The target was the calcium binding protein CcbP from Anabaena.

Target sequence: MTRAEKDEEREERIEMRIIVDTYSPEEQAWGWCEYLDDTMDFPFEARCVTEQEESPLEEGETVRVVGMSPTDPTLSQMFVTIEWMDRTLGVPLEQLEPIEASSKTDQAIADWQYWLDR

Starting minibinder sequence: SKREARRLKRTLFKLLRAIRRALRLGHVDKHLEGILSIIAEAKKYLPKARLVEEKIEAVKKAVEEGDSEAVKENLKKGIETTLELIQEEKEKSQ

Backbone model:
């Protein structure tokens, strides 16, 4: 499958599944959250690939992602709940790269990254 | 609790989307069980969600009677009521 065909399939998934029947940006954000929650196979291992001032994770750290965070989503940020150093906390999904995760988990994360890059 | 408030908000947005889907696609009888299930979950945290249930029961009756205009009207009322509950929940968080 070419890059153009993958992008067309992803755009259709966004329009026809992820944000369908939503009107406001807030509704769209919850649509994304529902899609990610339904599609990713929790738990999965991930690596921190970017540092953010408000997150304690450093690049290279490995975490166990256990679900979507209860933090309200936005169209620029989705939060996941991780287990890390005997702590449970929410971090931005964009900080993380999955390690040997299922194809469905990889798809969901790639779809979200595609949305962020638009 | 904070956890319960977050679950309620998620559930209300899921409900809103489910009702809009039924209005858009038609075949409303096929959507009713799912919508009522989401309402039942919302009622665990917000008994007032019964107001949406009342509109969906009116939709169910309209479907049984073949009254397509009443189906659409009551689905729209369900949407409006759900939006009001969402707004009220947001105001309690202030």
């Amino acid at each position: 499958m070419t890059r153009a065909e993958k992008d067309e399939e992803r755009e259709e998934r966004i329009e026809m599944r992820i944000i369908v029947d939503t009107y406001s940006p807030e509704e769209q954000a919850w649509g994304w959250c529902e899609y990610l929650d339904d599609t990713m196979d929790f738990p999965f291992e991930a690596r921190c690939v970017t540092e953010q001032e408000e997150s304690p994770l450093e690049e290279g750290e490995t975490v166990r992602v256990v679900g979507m965070s209860p933090t309200d989503p936005t169209l620029s940020q989705m939060f996941v709940t991780i287990e890390w150093m005997d702590r449970t906390l929410g971090v931005p999904l964009e900080q993380l790269e999955p390690i040997e995760a299922s194809s469905k988990t990889d798809q969901a994360i790639a779809d979200w990254q595609y949305w962020l890059d638009r | 609790s904070k956890r319960e408030a977050r679950r309620l908000k998620r559930t209300l947005f899921k409900l809103l989307r489910a009702i809009r889907r039924a209005l858009r696609l038609g075949h409303v009888d096929k959507h009713l069980e799912g919508i009522l299930s989401i309402i039942a979950e919302a009622k665990k945290y917000l008994p007032k969600a019964r107001l949406v249930e009342e509109k969906i029961e009116a939709v169910k009756k309209a479907v049984e009677e073949g009254d397509s205009e009443a189906v659409k009207e009551n689905l729209k009322k369900g949407i409006e009521t759900t939006l009001e509950l969402i707004q009220e929940e947001k105001e309690k968080s202030q």

All structures and outcomes described here were computed predictions, not measurements.

The first candidate changed the binder from R to L at position 10, in helix 1, and the modelled interface improved. R10 had rested against target W30 and formed a salt bridge with D37. L10 kept the W30 contact and added target C33 and E34, while binder R7 took over the bridge and binder K14 reached E34. A nonpolar side chain probably suited the surface beside the tryptophan ring. This candidate became the parent, the design on which further replacements were made and against which they were judged.

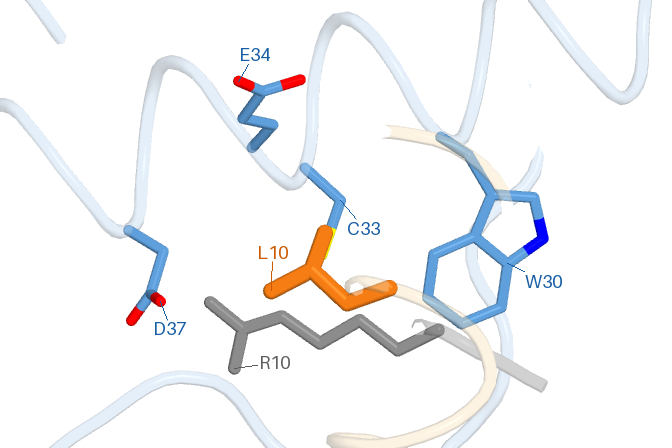
R to L at position 10, with the old side chain in gray, the new one in orange and target W30, C33, E34 and D37 in blue. Only one of the repeated predictions is pictured each time, with dashes for its possible hydrogen bonds; the text counts only contacts that most of the models share.

Changing L to H at position 16, also in helix 1, had a strongly negative predicted effect. L16 had lain against target E27, which histidine only grazed. Nearby, binder R17 lost its hydrogen bond to the backbone of target R17, and binder R20 lost packing with target D21. The polar ring may have unsettled its neighbors. The parent was kept.

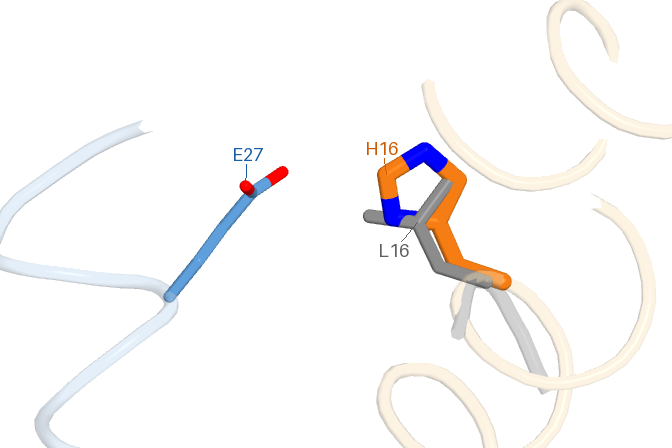
L to H at position 16, beside target E27.

The next candidate combined F to M at position 13 with R to K at position 17, and the modelled interface deteriorated. M13 retained the phenylalanine's contacts with target E27 and W30 but not E26. K17 still donated hydrogen bonds to the backbone of target R17 and I18, but lacked arginine's bond to V20 and its salt bridge with E34. Either replacement could have been responsible, and neither was carried forward.

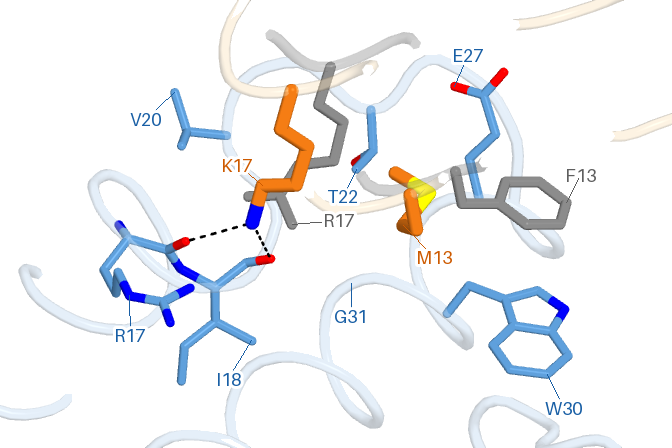
F to M at position 13 and R to K at position 17, with target R17, I18, V20, E27 and W30.

With K to L at position 14, the modelled interface stayed about the same. Both side chains leaned against target E34, so that contact apparently did not require a positive charge. The parent retained K14.

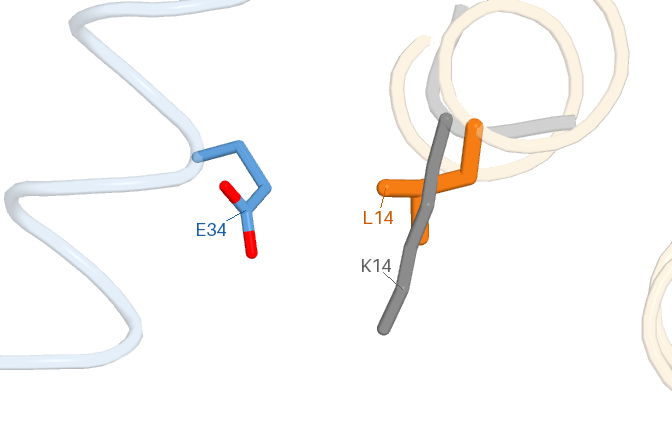
K to L at position 14, beside target E34.

Pairing R to A at position 17 with K to H at position 90, in helix 4, made the modelled interface deteriorate sharply. Alanine could supply neither arginine's hydrogen bonds to the target backbone nor its bridge to E34. H90 made no lasting contact where lysine had paired with target E26, and the binder shifted on the target. Losing polar anchors on both helices plausibly explained the result, although their shares could not be separated. The candidate was dropped.

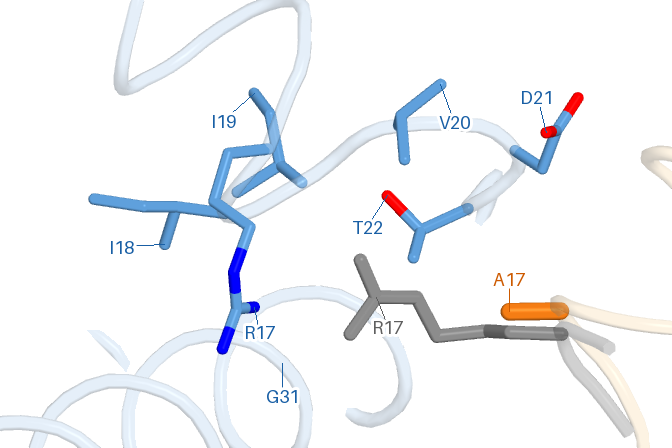
R to A at position 17, with target R17, I18, V20, D21 and T22.

For L to Y at position 16 together with R to K at position 21, the predicted effect was strongly negative. Tyrosine added a hydrogen bond to target E27, while position 21 remained at the fringe of target D21. As with H16, binder R17 lost its backbone bond to target R17 and its contact with T22. That repetition suggested that a ring fitted poorly at position 16, though K21 could have contributed. The parent stood.

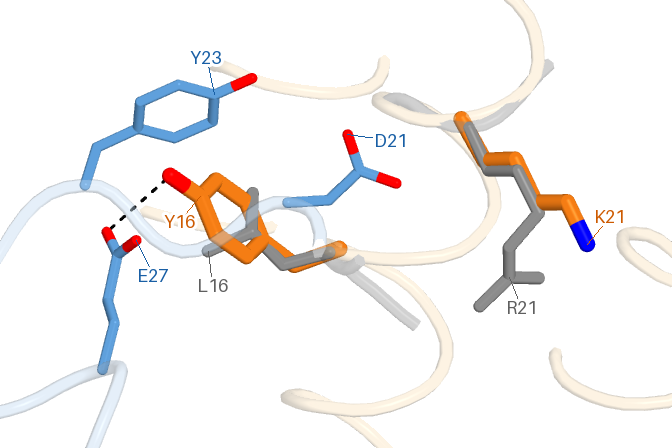
L to Y at position 16 and R to K at position 21, with target D21, Y23 and E27.

A candidate carrying L to M at position 10 and F to Y at position 13 had an essentially neutral predicted effect. Methionine covered the same target residues as leucine and extended to D37. Tyrosine preserved the ring's contacts and gave a hydrogen bond to target E26. Extra contacts thus brought no net gain, perhaps because a new hydrogen bond must displace bonds to water. Neither replacement was adopted.

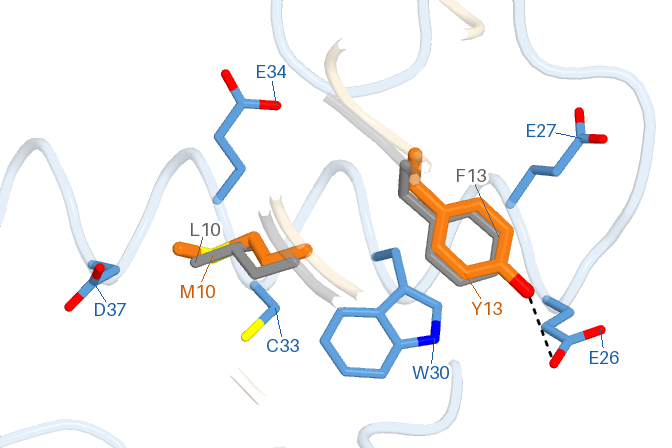
L to M at position 10 and F to Y at position 13, with target E26, E27, W30, C33, E34 and D37.

The modelled interface deteriorated with F to W at position 13. Tryptophan met target E26, E27 and W30, just as phenylalanine had, but binder L16 lost its packing with E27 and binder K90 its packing with E26. In this parent, the larger ring may have held neighboring side chains away from the target. F13 stayed.

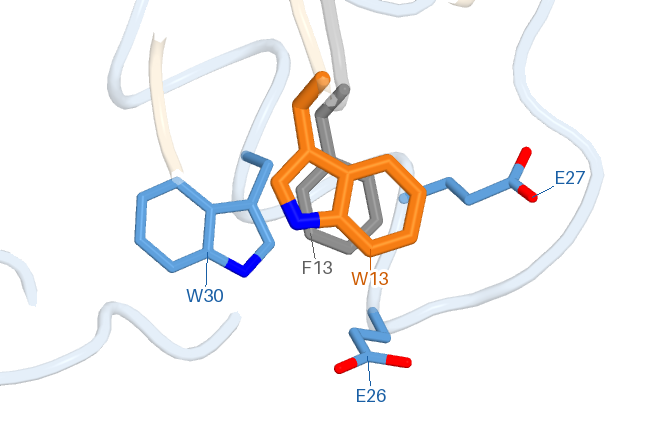
F to W at position 13, with target E26, E27 and W30.

Next came R to W at position 20 and L to F at position 83, with a large negative predicted effect. Binder R20 had bridged to target E27, bonded to the backbone of D21 and lain against Y23, whereas L83, in helix 4, had only skirted E27. The candidate could not be placed reliably on the target, so its new contacts were unknown. Removing a positive charge from an acidic patch was a plausible cause, but added bulk at position 83 could also have mattered. Both replacements were discarded.

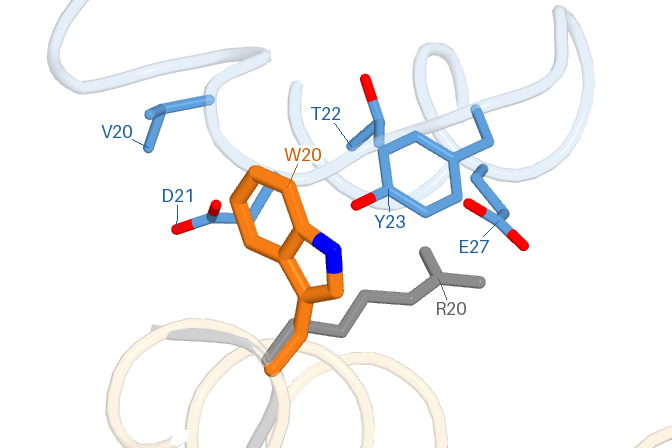
R to W at position 20, with the candidate laid onto the parent's pose beside target D21, Y23 and E27.

The replacement of R to K at position 7, in helix 1, left the modelled interface much as it was. Arginine's salt bridge with target D37 disappeared, and lysine found no stable partner, which suggested that this bridge contributed little. The parent kept R7.

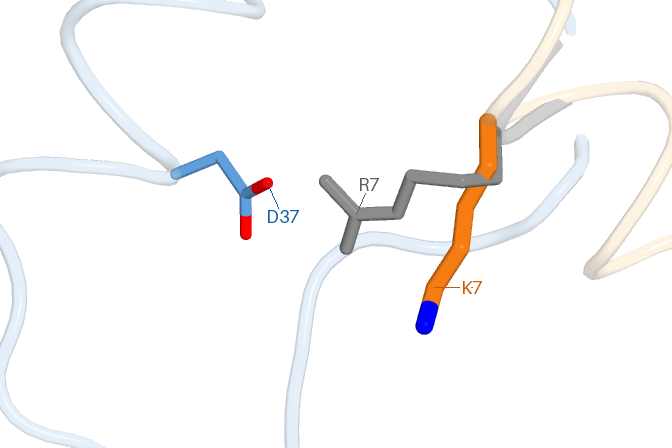
R to K at position 7, near target D37.

Near the start of helix 1, R to M at position 3 and R to F at position 6 together had a positive predicted effect. M3 settled against target P70, which R3 had hardly reached. F6 gave up arginine's hydrogen bond to the backbone of target S69, but kept W30 and P70 and added C33, M68 and T71. An aromatic ring seemed well suited to this largely nonpolar patch, although neither replacement was tested alone. Farther along, binder F13 traded target E26 for T22 and G31, and binder L16 drew away from target E27. This candidate became the new parent.

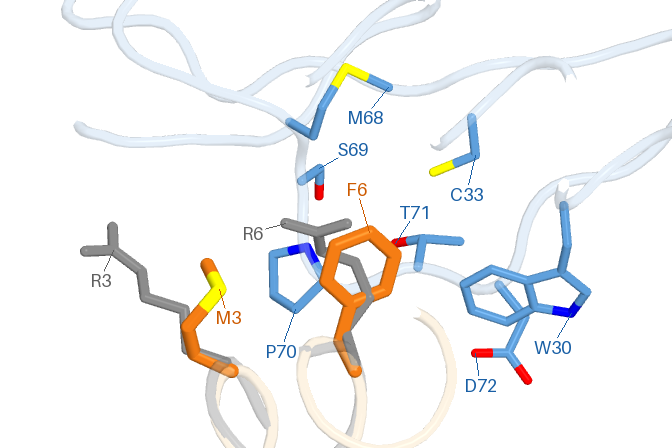
R to M at position 3 and R to F at position 6, with target W30, C33, M68, S69, P70 and T71.

Changing K to L at position 2 made no appreciable difference to the modelled interface. Both residues touched target P70, where the hydrocarbon part of lysine probably served as well as leucine. The replacement was not retained.

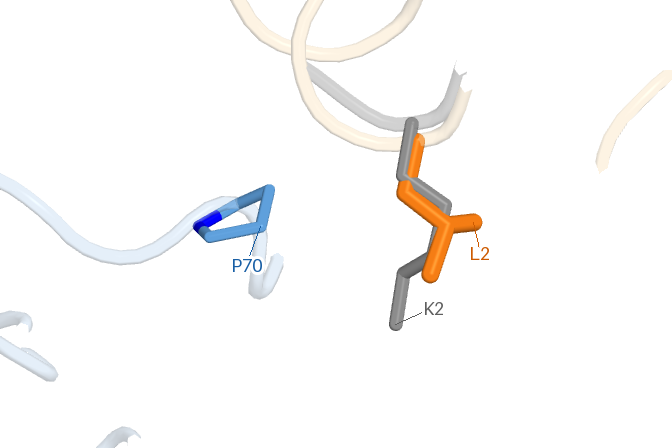
K to L at position 2, beside target P70.

When F to W at position 13 was tried in the new parent, the predicted effect was roughly neutral. Tryptophan kept target E27 and W30 and exchanged T22 and G31 for E26. This time binder K90 held its packing, and binder L16 had none with E27 to lose. That may explain why the same replacement fared differently in the two parents. F13 again remained.

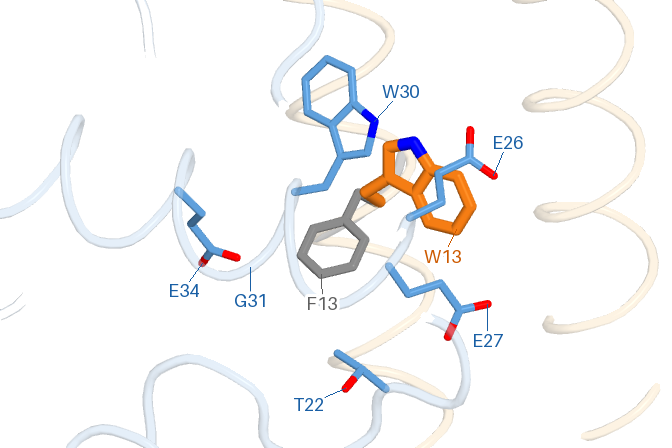
F to W at position 13, with target T22, E26, E27, W30 and G31.

On its own, R to K at position 17 left the modelled interface about level with the parent's. Lysine preserved the hydrogen bonds to the backbone of target R17 and I18 while losing the V20 bond and the E34 bridge. A long, positive donor apparently sufficed here. The earlier setback involving K17 might therefore have come from M13, from the combination or from the different parent. Arginine was kept.

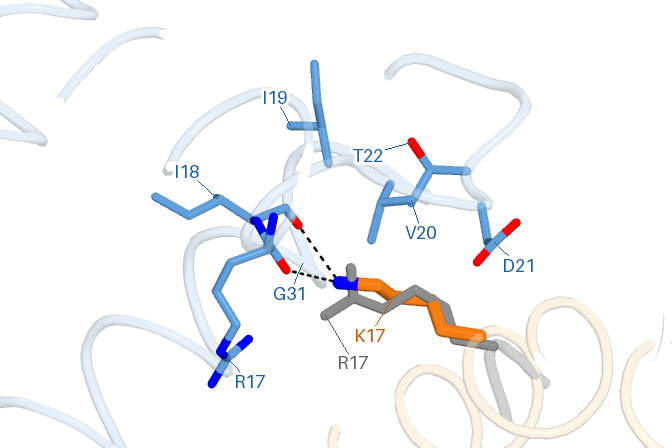
R to K at position 17, with target R17, I18, V20, D21 and T22.

Combining F to L at position 6 with R to H at position 24 had a negative predicted effect. Leucine still met target W30, M68 and P70 but fell short of C33 and T71. At the far end of helix 1, histidine lost arginine's salt bridge with target D21. Thinner packing, the missing charge or both could have accounted for the decline, and the parent was unchanged.

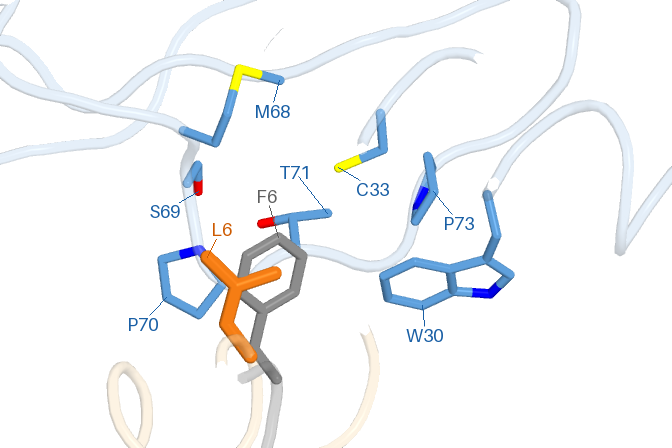
F to L at position 6, with target W30, C33, M68, P70 and T71.

After M to E at position 3 and F to H at position 13, the modelled interface was little changed. Glutamate largely let go of target P70, and histidine stayed against target E27 and W30 while losing T22 and G31. The M3 contact seemed dispensable, and a smaller ring appeared adequate at position 13, at least in this pairing. Neither replacement was taken up.

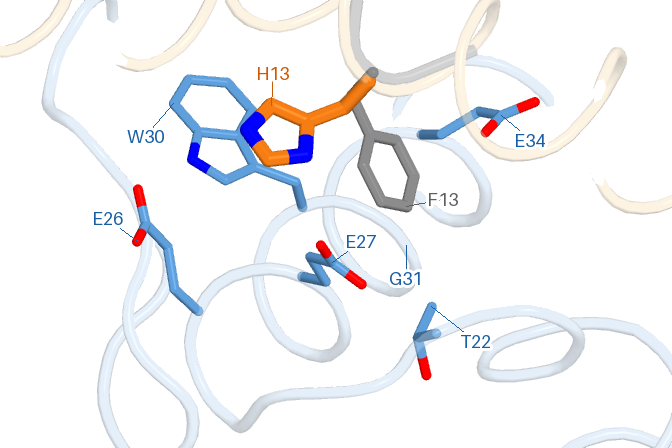
F to H at position 13, with target T22, E27, W30 and G31.

The predicted effect of K to R at position 9, in helix 1, was also about neutral. Arginine reproduced lysine's contact with target W30 and its salt bridge with D72, as might be expected of another long, positive side chain. The parent kept K9.

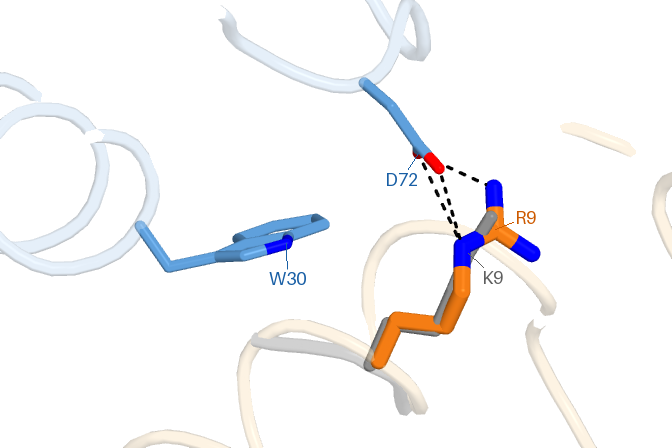
K to R at position 9, with target W30 and D72.

The best design overall was therefore the parent carrying R to M at position 3, R to F at position 6 and R to L at position 10. Its modelled interface was confidently predicted and greatly improved over that of the start.

Final sequence: SKMEAFRLKLTLFKLLRAIRRALRLGHVDKHLEGILSIIAEAKKYLPKARLVEEKIEAVKKAVEEGDSEAVKENLKKGIETTLELIQEEKEKSQ

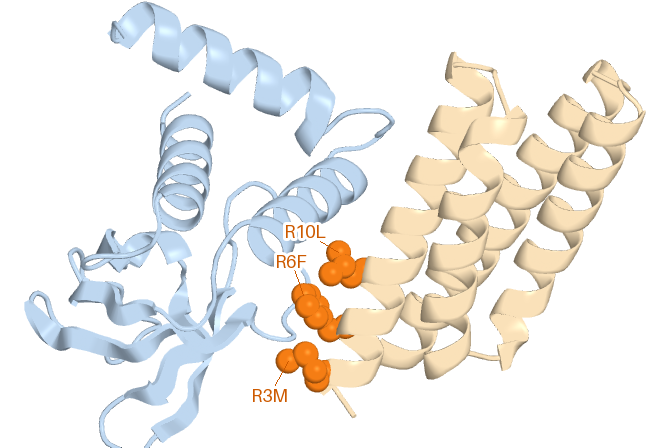
The final complex, with the target in pale blue, the binder in pale orange and the side chains that differ from the start as orange spheres.

Taken together, the predictions favored a binder helix that presented nonpolar side chains around target W30 and positive ones to the surrounding acidic residues. The nonpolar group comprised F at binder position 6, reaching target M68 and P70, L or M at position 10, and a ring at position 13. There F was never bettered, Y and H were tolerated in paired replacements, and W depended on the parent. Binder positions 2, 3, 7 and 14 accepted the alternatives tried.

For the polar contacts, the predictions favored R or K at binder position 9, facing target D72, and R at position 17, bonding to the target backbone, with K tolerated in the final parent. They also favored keeping binder R20, R24 and K90 opposite target E27, D21 and E26, respectively, although each was replaced only alongside another residue. The choices to avoid were rings in place of binder L16, arginine at position 10 and probably at position 6, and combinations that stripped away those positive anchors.